# Side-chain changes in a minibinder against an Adineta steineri peptidase C51 domain

A loop phenylalanine, approached from several binder helices, was the most distinctive residue of the site on the target, a peptidase C51 domain-containing protein from Adineta steineri. All structures and binding outcomes here came from a predictive model, and none was measured.

Target sequence: MVRYNEVLGIASTNVPAYSNGDDNYFSGEHCYFNGIFTGFKWQCVEFARRWLLIRKSCTFKSINTAADGWRELSSIERVTDGKKFPLIAHSNGSSTLPKKDSLLIYSRCRDLPFGHIAVITEVGRDYIRIAEKNYRFSRWSNNYARQISMTIKDGGYYLTDRYNINGWMEIIENEPLQPLDETALG

Starting binder sequence: NKKDDEAIAQAVEMFETSSFGQLKQFYDLLVKMSKEKVPGFVKEHSDLFNELKELIELIIKGDEKLDEYIDKLIKVVKKIMTELNKALN

This is the structural model for those sequences.
């Protein structure tokens, strides 16, 4: 298993996922990237927020749990000017193809009492690939954490995983979102 | 004010992907931090800390009311953080 703080994997967009050590460890340590709060080291929501910050110059508000992002998030906010960009929820089985750079949100269950959140980094014909952390603690063998099966049935796209997926949240880029330019933060 | 509300929300976010083992560590850390920052705080707010501990035990037991207990847990943590922030300012 990858030790706490060590690199678990690097997403294809060059965003590192750091290991939390094991699923029983809670550091209590806040994480900041260029002075912007991203979450707790090294939880799944922290990775998703830091990914959005690095790749889209955006953050999202604090949510109660990873699963609650499904109900609580309706937008992300660009950190350079505060402009908001809608998040559109697509339930699992939607007629809309999952989109790269979407937030994938798992519901609460016994093995995921607070749910889970990941980032869709690739969409194939019958799969998606995701970047995440605090789900598995072994080193990634690729530039993504897991591959998830996708089937098409009656015009709907179904993501099948061990735990229930609520769906994915699409970022509506009414103007193209750019990677964070650290010099623009002042 | 909004800065206090954000700090409280950030503290609650610690439940994002926690296992049941992380909940126990969270409770122990919250108690430890509260005692270090504000002597007497845990004793003064013992009802909230006891309710928190009982909710964690119920969540770990894992009966059909899991979502209800998690929602209550979040509310109790927010109350504790609100009172702690008042005591620090």
């Amino acid at each position: 298993m990858v030790r706490y703080n060590e690199v678990l994997g690097i997403a294809s967009t060059n965003v590192p996922a750091y290991s939390n050590g094991d699923d029983n460890y809670f550091s209590g340590e806040h994480c900041y990237f260029n002075g912007i709060f991203t979450g707790f080291k090294w939880q799944c929501v922290e990775f998703a927020r830091r990914w959005l910050l690095i790749r889209k110059s955006c953050t999202f508000k604090s949510i109660n749990t990873a699963a609650d992002g499904w109900r609580e998030l309706s937008s992300i906010e660009r950190v350079t000017d505060g402009k908001k960009f809608p998040l559109i929820a697509h339930s699992n089985g939607s007629s809309t193809l999952p989109k790269k750079d979407s937030l994938l949100i798992y519901s609460r269950c016994r093995d995921l009492p607070f749910g889970h959140i990941a980032v869709i980094t690739e969409v194939g014909r019958d799969y998606i690939r995701i970047a995440e952390k605090n789900y598995r603690f072994s080193r990634w063998s690729n530039n993504y954490a897991r591959q998830i099966s996708m089937t098409i049935k009656d015009g709907g796209y179904y993501l099948t995983d061990r735990y229930n997926i609520n769906g994915w949240m699409e970022i509506i880029e009414n103007e193209p979102l750019q990677p964070l330019d650290e010099t623009a933060l002042g | 004010n909004k800065k206090d509300d954000e700090a409280i929300a950030q503290a609650v976010e610690m439940f994002e992907t926690s296992s049941f083992g992380q909940l126990k560590q969270f409770y122990d850390l919250l108690v430890k931090m509260s005692k270090e920052k504000v002597p007497g705080f845990v004793k003064e707010h013992s009802d909230l800390f006891n309710e928190l501990k009982e909710l964690i035990e119920l969540i770990i037991k894992g009966d059909e009311k899991l979502d209800e207990y998690i929602d209550k847990l979040i509310k109790v943590v927010k109350k504790i953080m609100t009172e702690l922030n008042k005591a620090l300012n």

That residue, target Phe114, lay against Phe15, Leu23, Ile70 and Leu73 of the 89-residue binder. Each trial changed the parent sequence, meaning the best binder up to that point.

## Trial 1

Binder Ser19, hydrogen-bonded to the backbone of target Asp23, was changed to Thr, and Ile74, against target Asn64, to Val. Predicted binding was essentially unchanged, and the parent sequence stayed. Both interactions survived, suggesting that these similar side chains could do the same jobs.

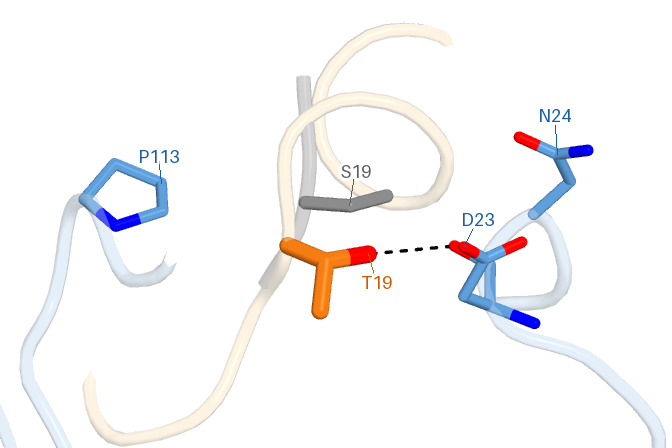
Ser19 to Thr beside target Asp23, Asn24 and Pro113, with the old side chain gray, the new one orange and target residues blue. In every panel, a dashed line is a polar contact in that particular model; a bond that most other predictions lack is treated as absent in the text.

## Trial 2

Binder Glu16, which touched target Gln43 and Val45 and hydrogen-bonded to the backbone of Val45 and Glu46, became Tyr. The calculation had no clear preference, so Glu remained. The ring only grazed target Gln43, Phe114 and Gly115; the glutamate's bonds may have brought little net benefit.

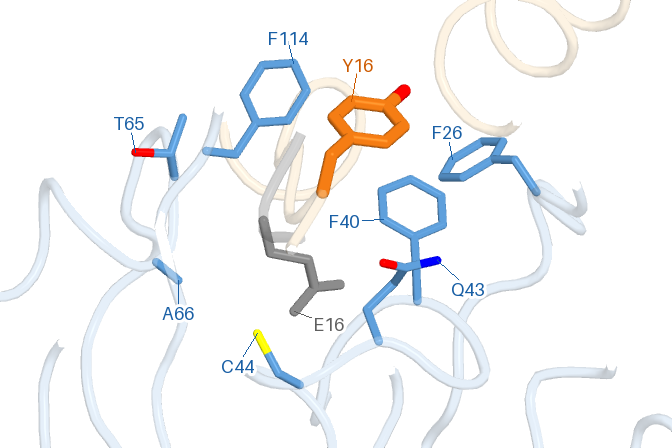
Glu16 to Tyr near target Gln43, Cys44, Ala66 and Phe114.

## Trial 3

Binder Gly62, in a loop just within reach of target Arg110, was changed to Lys. The variant was about as likely to bind, by the model, and was set aside. Lysine likewise made only glancing contact, its flexible chain probably free to avoid the arginine's like charge.

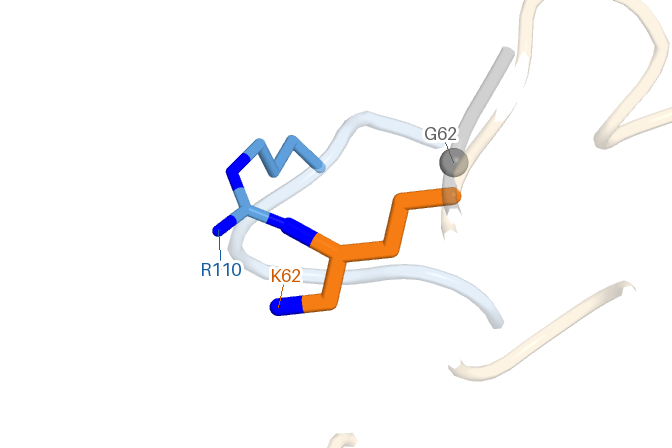
Gly62 to Lys near target Arg110.

## Trial 4

Binder helix 2 received Gln25 to Ser and Phe26 to Lys. The glutamine had touched target Tyr25 and bonded to the backbone of target Asn24 and Phe26, while the phenylalanine had rested on the target's own Phe26. The pair was predicted to boost binding and was carried forward.

Ser25 kept the bond to Asn24, and Lys26 lay along the target ring while hydrogen-bonding to target Gln43. Lysine's hydrocarbon stem and polar tip may suit this mixed surface, although neither change was tested alone.

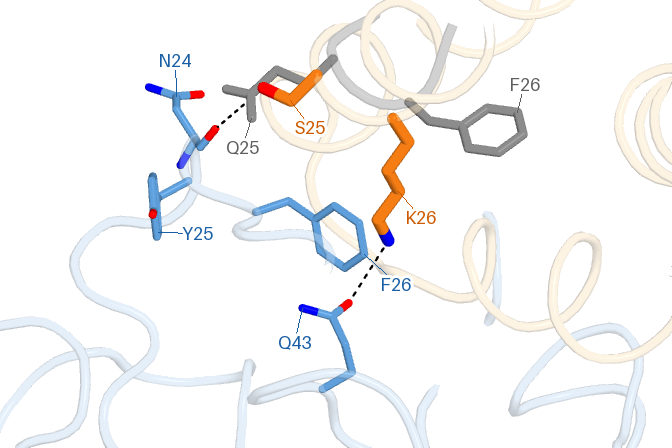
Gln25 to Ser and Phe26 to Lys with target Asn24, Tyr25, Phe26 and Gln43.

## Trial 5

Binder Leu23, nestled against target Phe114, became Ile. The result was a comparable predicted binder, and Leu was retained. Isoleucine met the same ring, which apparently accepted either branching pattern.

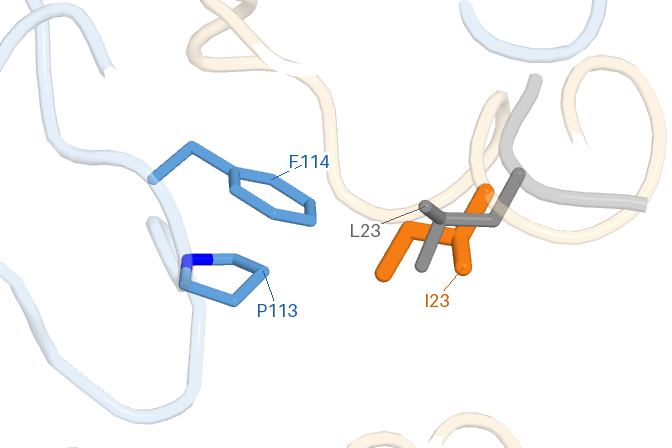
Leu23 to Ile beside target Pro113 and Phe114.

## Trial 6

Binder Leu29, which leaned on target Phe26, was changed to His. The calculation favored this variant, making it the parent sequence. Histidine held that contact and also reached target Gly28, perhaps because a flat, partly polar ring fitted this patch more closely.

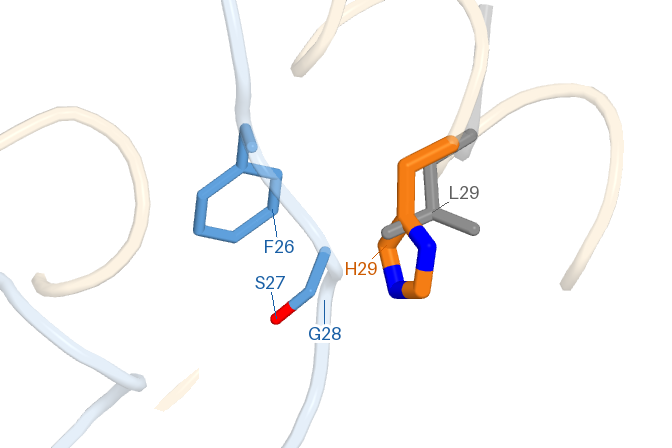
Leu29 to His with target Phe26, Ser27 and Gly28.

## Trial 7

Binder Glu13 and Thr17 were both changed to Tyr. The glutamate had formed a salt bridge with target Arg49 and bonded to the target backbone at Ile63; the threonine had hydrogen-bonded to target Asn134. Together the changes were predicted to diminish binding greatly and were dropped.

Tyr13 lay against target Phe37, Phe40 and Ser62, and Tyr17 against target Gln43. Aromatic packing seemingly could not replace the original polar pairings, but the cost could not be assigned to either position.

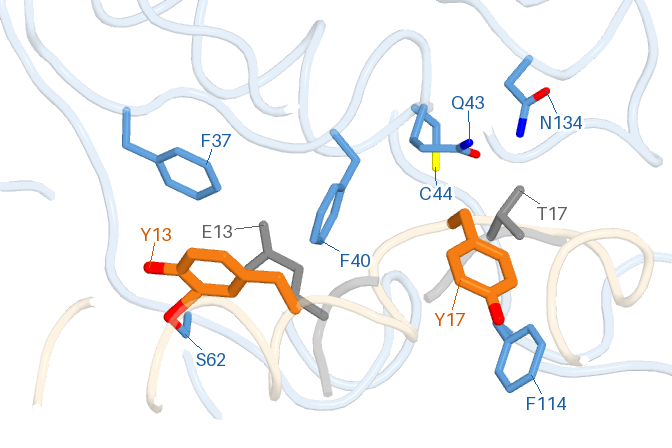
Glu13 to Tyr and Thr17 to Tyr among target Phe37, Phe40, Gln43, Ser62 and Asn134.

## Trial 8

Glu16 to Tyr was tried on the updated parent sequence, where the glutamate simply rested on target Val45. This gave a poorer predicted binder, which was not kept. Tyrosine now pressed against target Val45, Ile63, Asn64 and Thr65, so bulk tolerated in its earlier, looser placement may have caused crowding here.

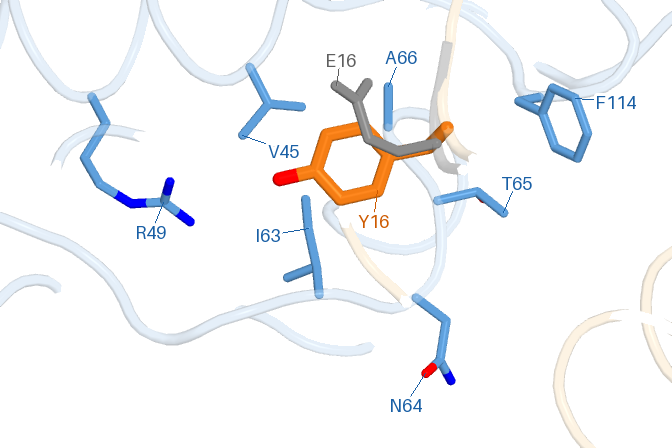
Glu16 to Tyr among target Val45, Ile63, Asn64 and Thr65.

## Trial 9

Binder Asp67, salt-bridged from helix 4 to target Arg108, became Gln. By the model, the variant was far less likely to bind, so Asp stayed. Glutamine still touched and hydrogen-bonded to the arginine, implying that the negative charge mattered. Binder Ile59 and Leu66 also lost contact with target Pro113.

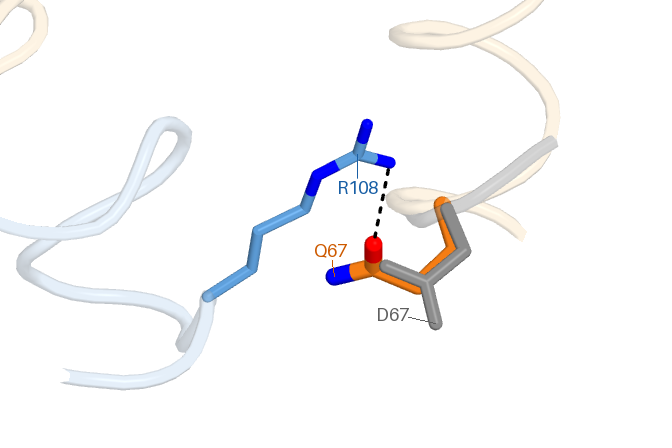
Asp67 to Gln opposite target Arg108.

## Trial 10

Binder Ser18, a loop residue that brushed target Pro113 and Phe114, was changed to Tyr. The calculation disfavored the change, and it was discarded. Tyrosine reached target Leu112, but binder Gln22 lost its backbone bond to target Asp23. Accommodating the ring may have shifted the turn into helix 2.

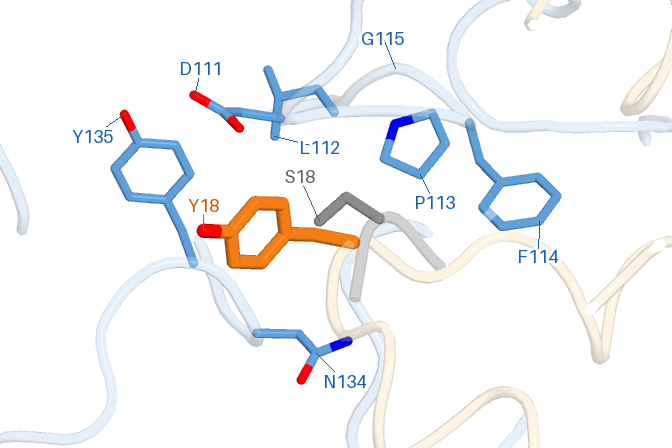
Ser18 to Tyr near target Leu112, Pro113 and Phe114.

## Trial 11

Binder Gln22 became Phe. It had touched target Asp23 and Asn24 and hydrogen-bonded to target Gln43, Asn134 and the Asp23 backbone. The variant was a much poorer predicted binder and went no further. The ring made broad contact, including with target Tyr25 and Phe137, but those hydrogen bonds vanished, as did binder Ser19's bond to Asp23. It probably covered polar groups without satisfying them.

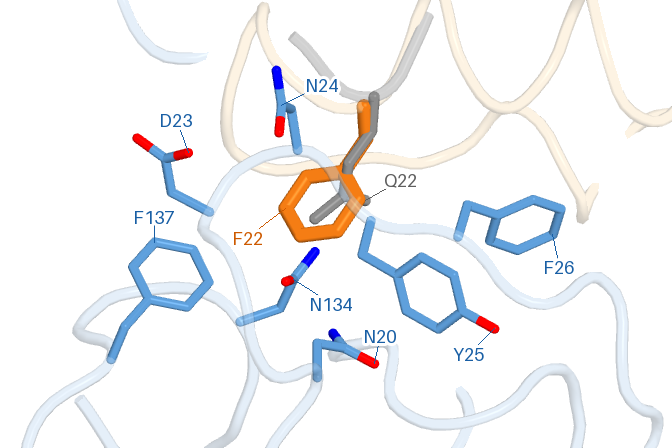
Gln22 to Phe among target Asp23, Asn24, Tyr25, Asn134 and Phe137.

## Trial 12

Binder Gly62, at the fringe of target Arg110, was changed to Tyr. This was predicted to diminish binding sharply, and Gly was kept. The arginine exchanged a backbone bond with binder Lys61 for one with Tyr62 and gained a salt bridge to binder Asp63, while binder Ile59 left target Pro113. These contacts did not readily explain so large a penalty.

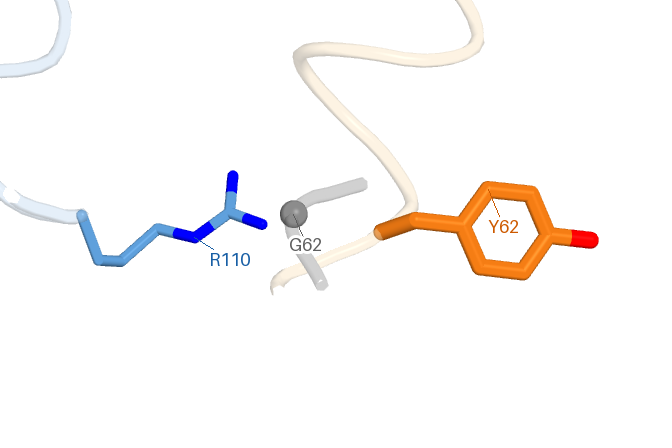
Gly62 to Tyr near target Arg110.

## Trial 13

Binder Met14, lying against target Phe26 and Phe40, became His. The change was strongly disfavored by the calculation and was not adopted. Histidine touched the same rings, but a rigid, polar side chain presumably suited this oily patch less well than pliable methionine.

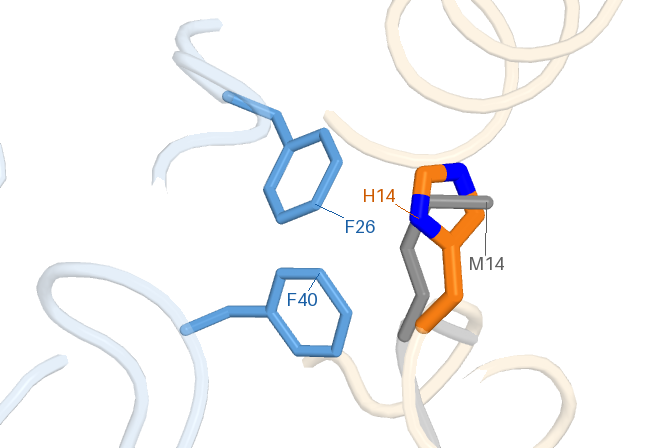
Met14 to His beside target Phe26 and Phe40.

## Trial 14

Binder Phe20, which contacted target Arg110 and Pro113, was changed to Trp. The model rated this variant less likely to bind, leaving the parent sequence in place. Tryptophan kept only the proline contact; its larger ring may have fitted awkwardly against the target loop.

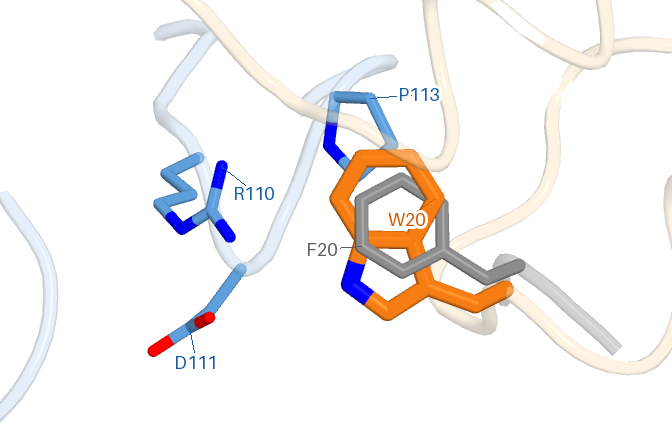
Phe20 to Trp with target Arg110, Asp111 and Pro113.

## Trial 15

Binder Glu16, still resting on target Val45, became Gly. This was predicted to boost binding greatly and entered the parent sequence. Gly16 formed a main-chain hydrogen bond with the backbone of target Ala66, and binder Thr17 settled onto Val45. Glycine usually destabilizes a helix, but removing the side chain here probably let the backbones approach closely.

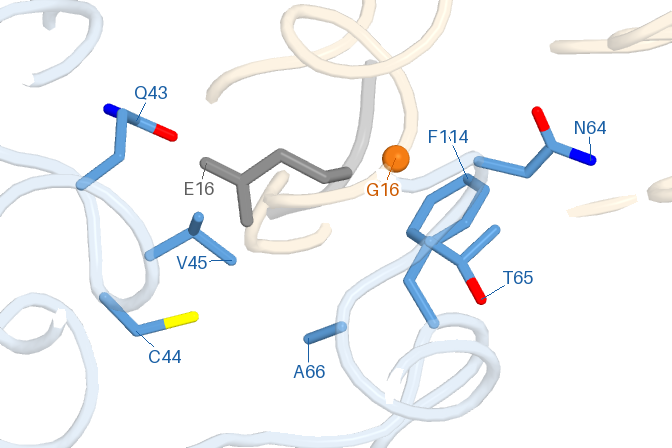
Glu16 to Gly near target Val45, Thr65 and Ala66.

## Trial 16

Binder Ser18, now against target Phe114, was changed to Leu, and Ser19, bonded to the backbone of target Asp23, to Pro. A far poorer predicted binder resulted, so both serines stayed.

Leu18 kept the Phe114 contact. Pro19 touched target Asp23, Asn134 and Phe137 without the hydrogen bond, and the binder's Thr17 backbone lost its bond to Asn134. Proline's rigidity and lack of a donor could be responsible, as could leucine's bulk.

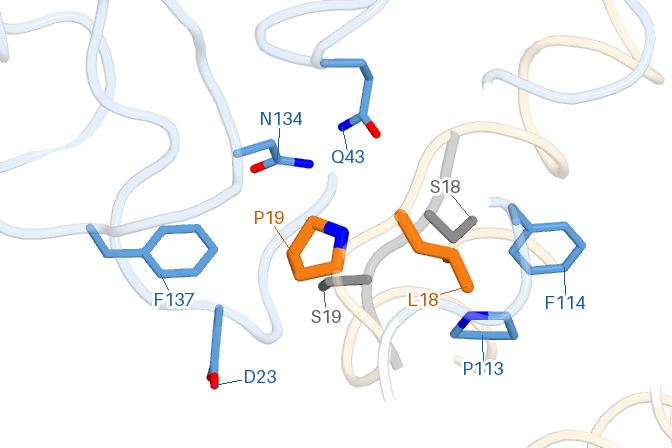
Ser18 to Leu and Ser19 to Pro among target Asp23, Phe114, Asn134 and Phe137.

## Trial 17

Binder Thr17, which engaged target Gln43, Val45 and Asn134, became Ser, and Phe20, against target Arg110, Asp111 and Pro113, became Pro. Predicted binding stayed about level, and neither change was retained. Ser17 kept only Val45 and Pro20 only Pro113. New contacts from binder Glu13 to target Ile63 and binder Ile59 to target Phe114 may have compensated.

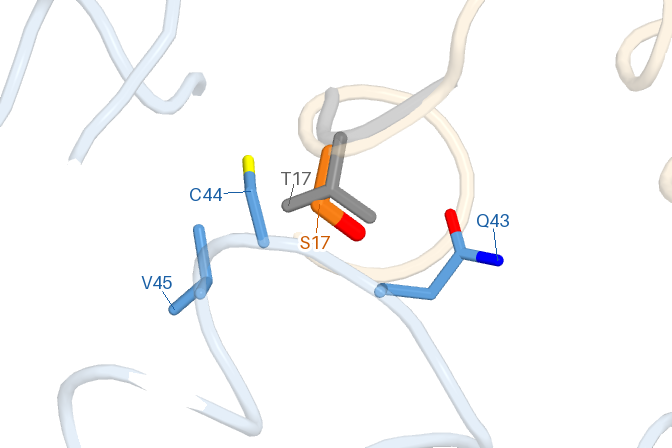
Thr17 to Ser beside target Gln43, Cys44 and Val45.

## The resulting design and the target's preferences

The best design combined Glu16 to Gly, Gln25 to Ser, Phe26 to Lys and Leu29 to His. It was a far better predicted binder than the start, with a confidently modelled interface.

Final binder sequence: NKKDDEAIAQAVEMFGTSSFGQLKSKYDHLVKMSKEKVPGFVKEHSDLFNELKELIELIIKGDEKLDEYIDKLIKVVKKIMTELNKALN

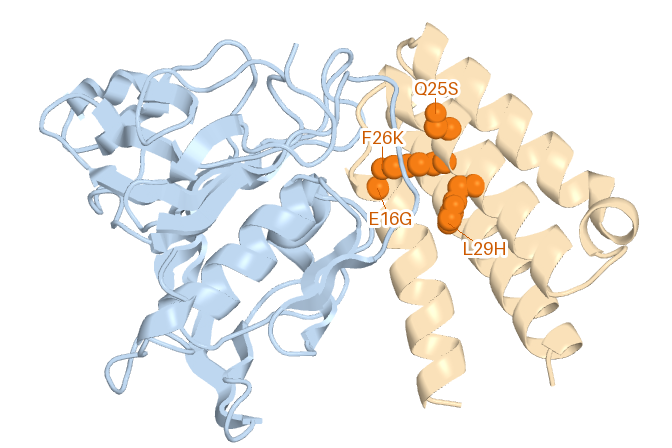
The final complex, with the target pale blue, the binder pale orange and side chains differing from the start as orange spheres.

In binder helix 1, the predictions favored glycine at position 16, close to the target backbone, and a flexible hydrophobic residue at 14 against target Phe26 and Phe40. Binder Glu13 paired with target Arg49, though it was never changed alone. In the following loop and helix 2, they favored small residues at 18 and 19, a hydrogen-bonding glutamine at 22, Ser25 together with Lys26, and histidine at 29. Either Leu or Ile served at 23 against target Phe114. In helix 4, they favored an acid at 67 facing target Arg108.

The changes to avoid, by the model, were removing that charge, placing histidine at 14, and introducing large aromatics at 16, 18, 22 or 62. Tryptophan at 20, paired tyrosines at 13 and 17, and Leu18 with Pro19 were also disfavored. Overall, the predictions favored close fit and matched polarity over added bulk.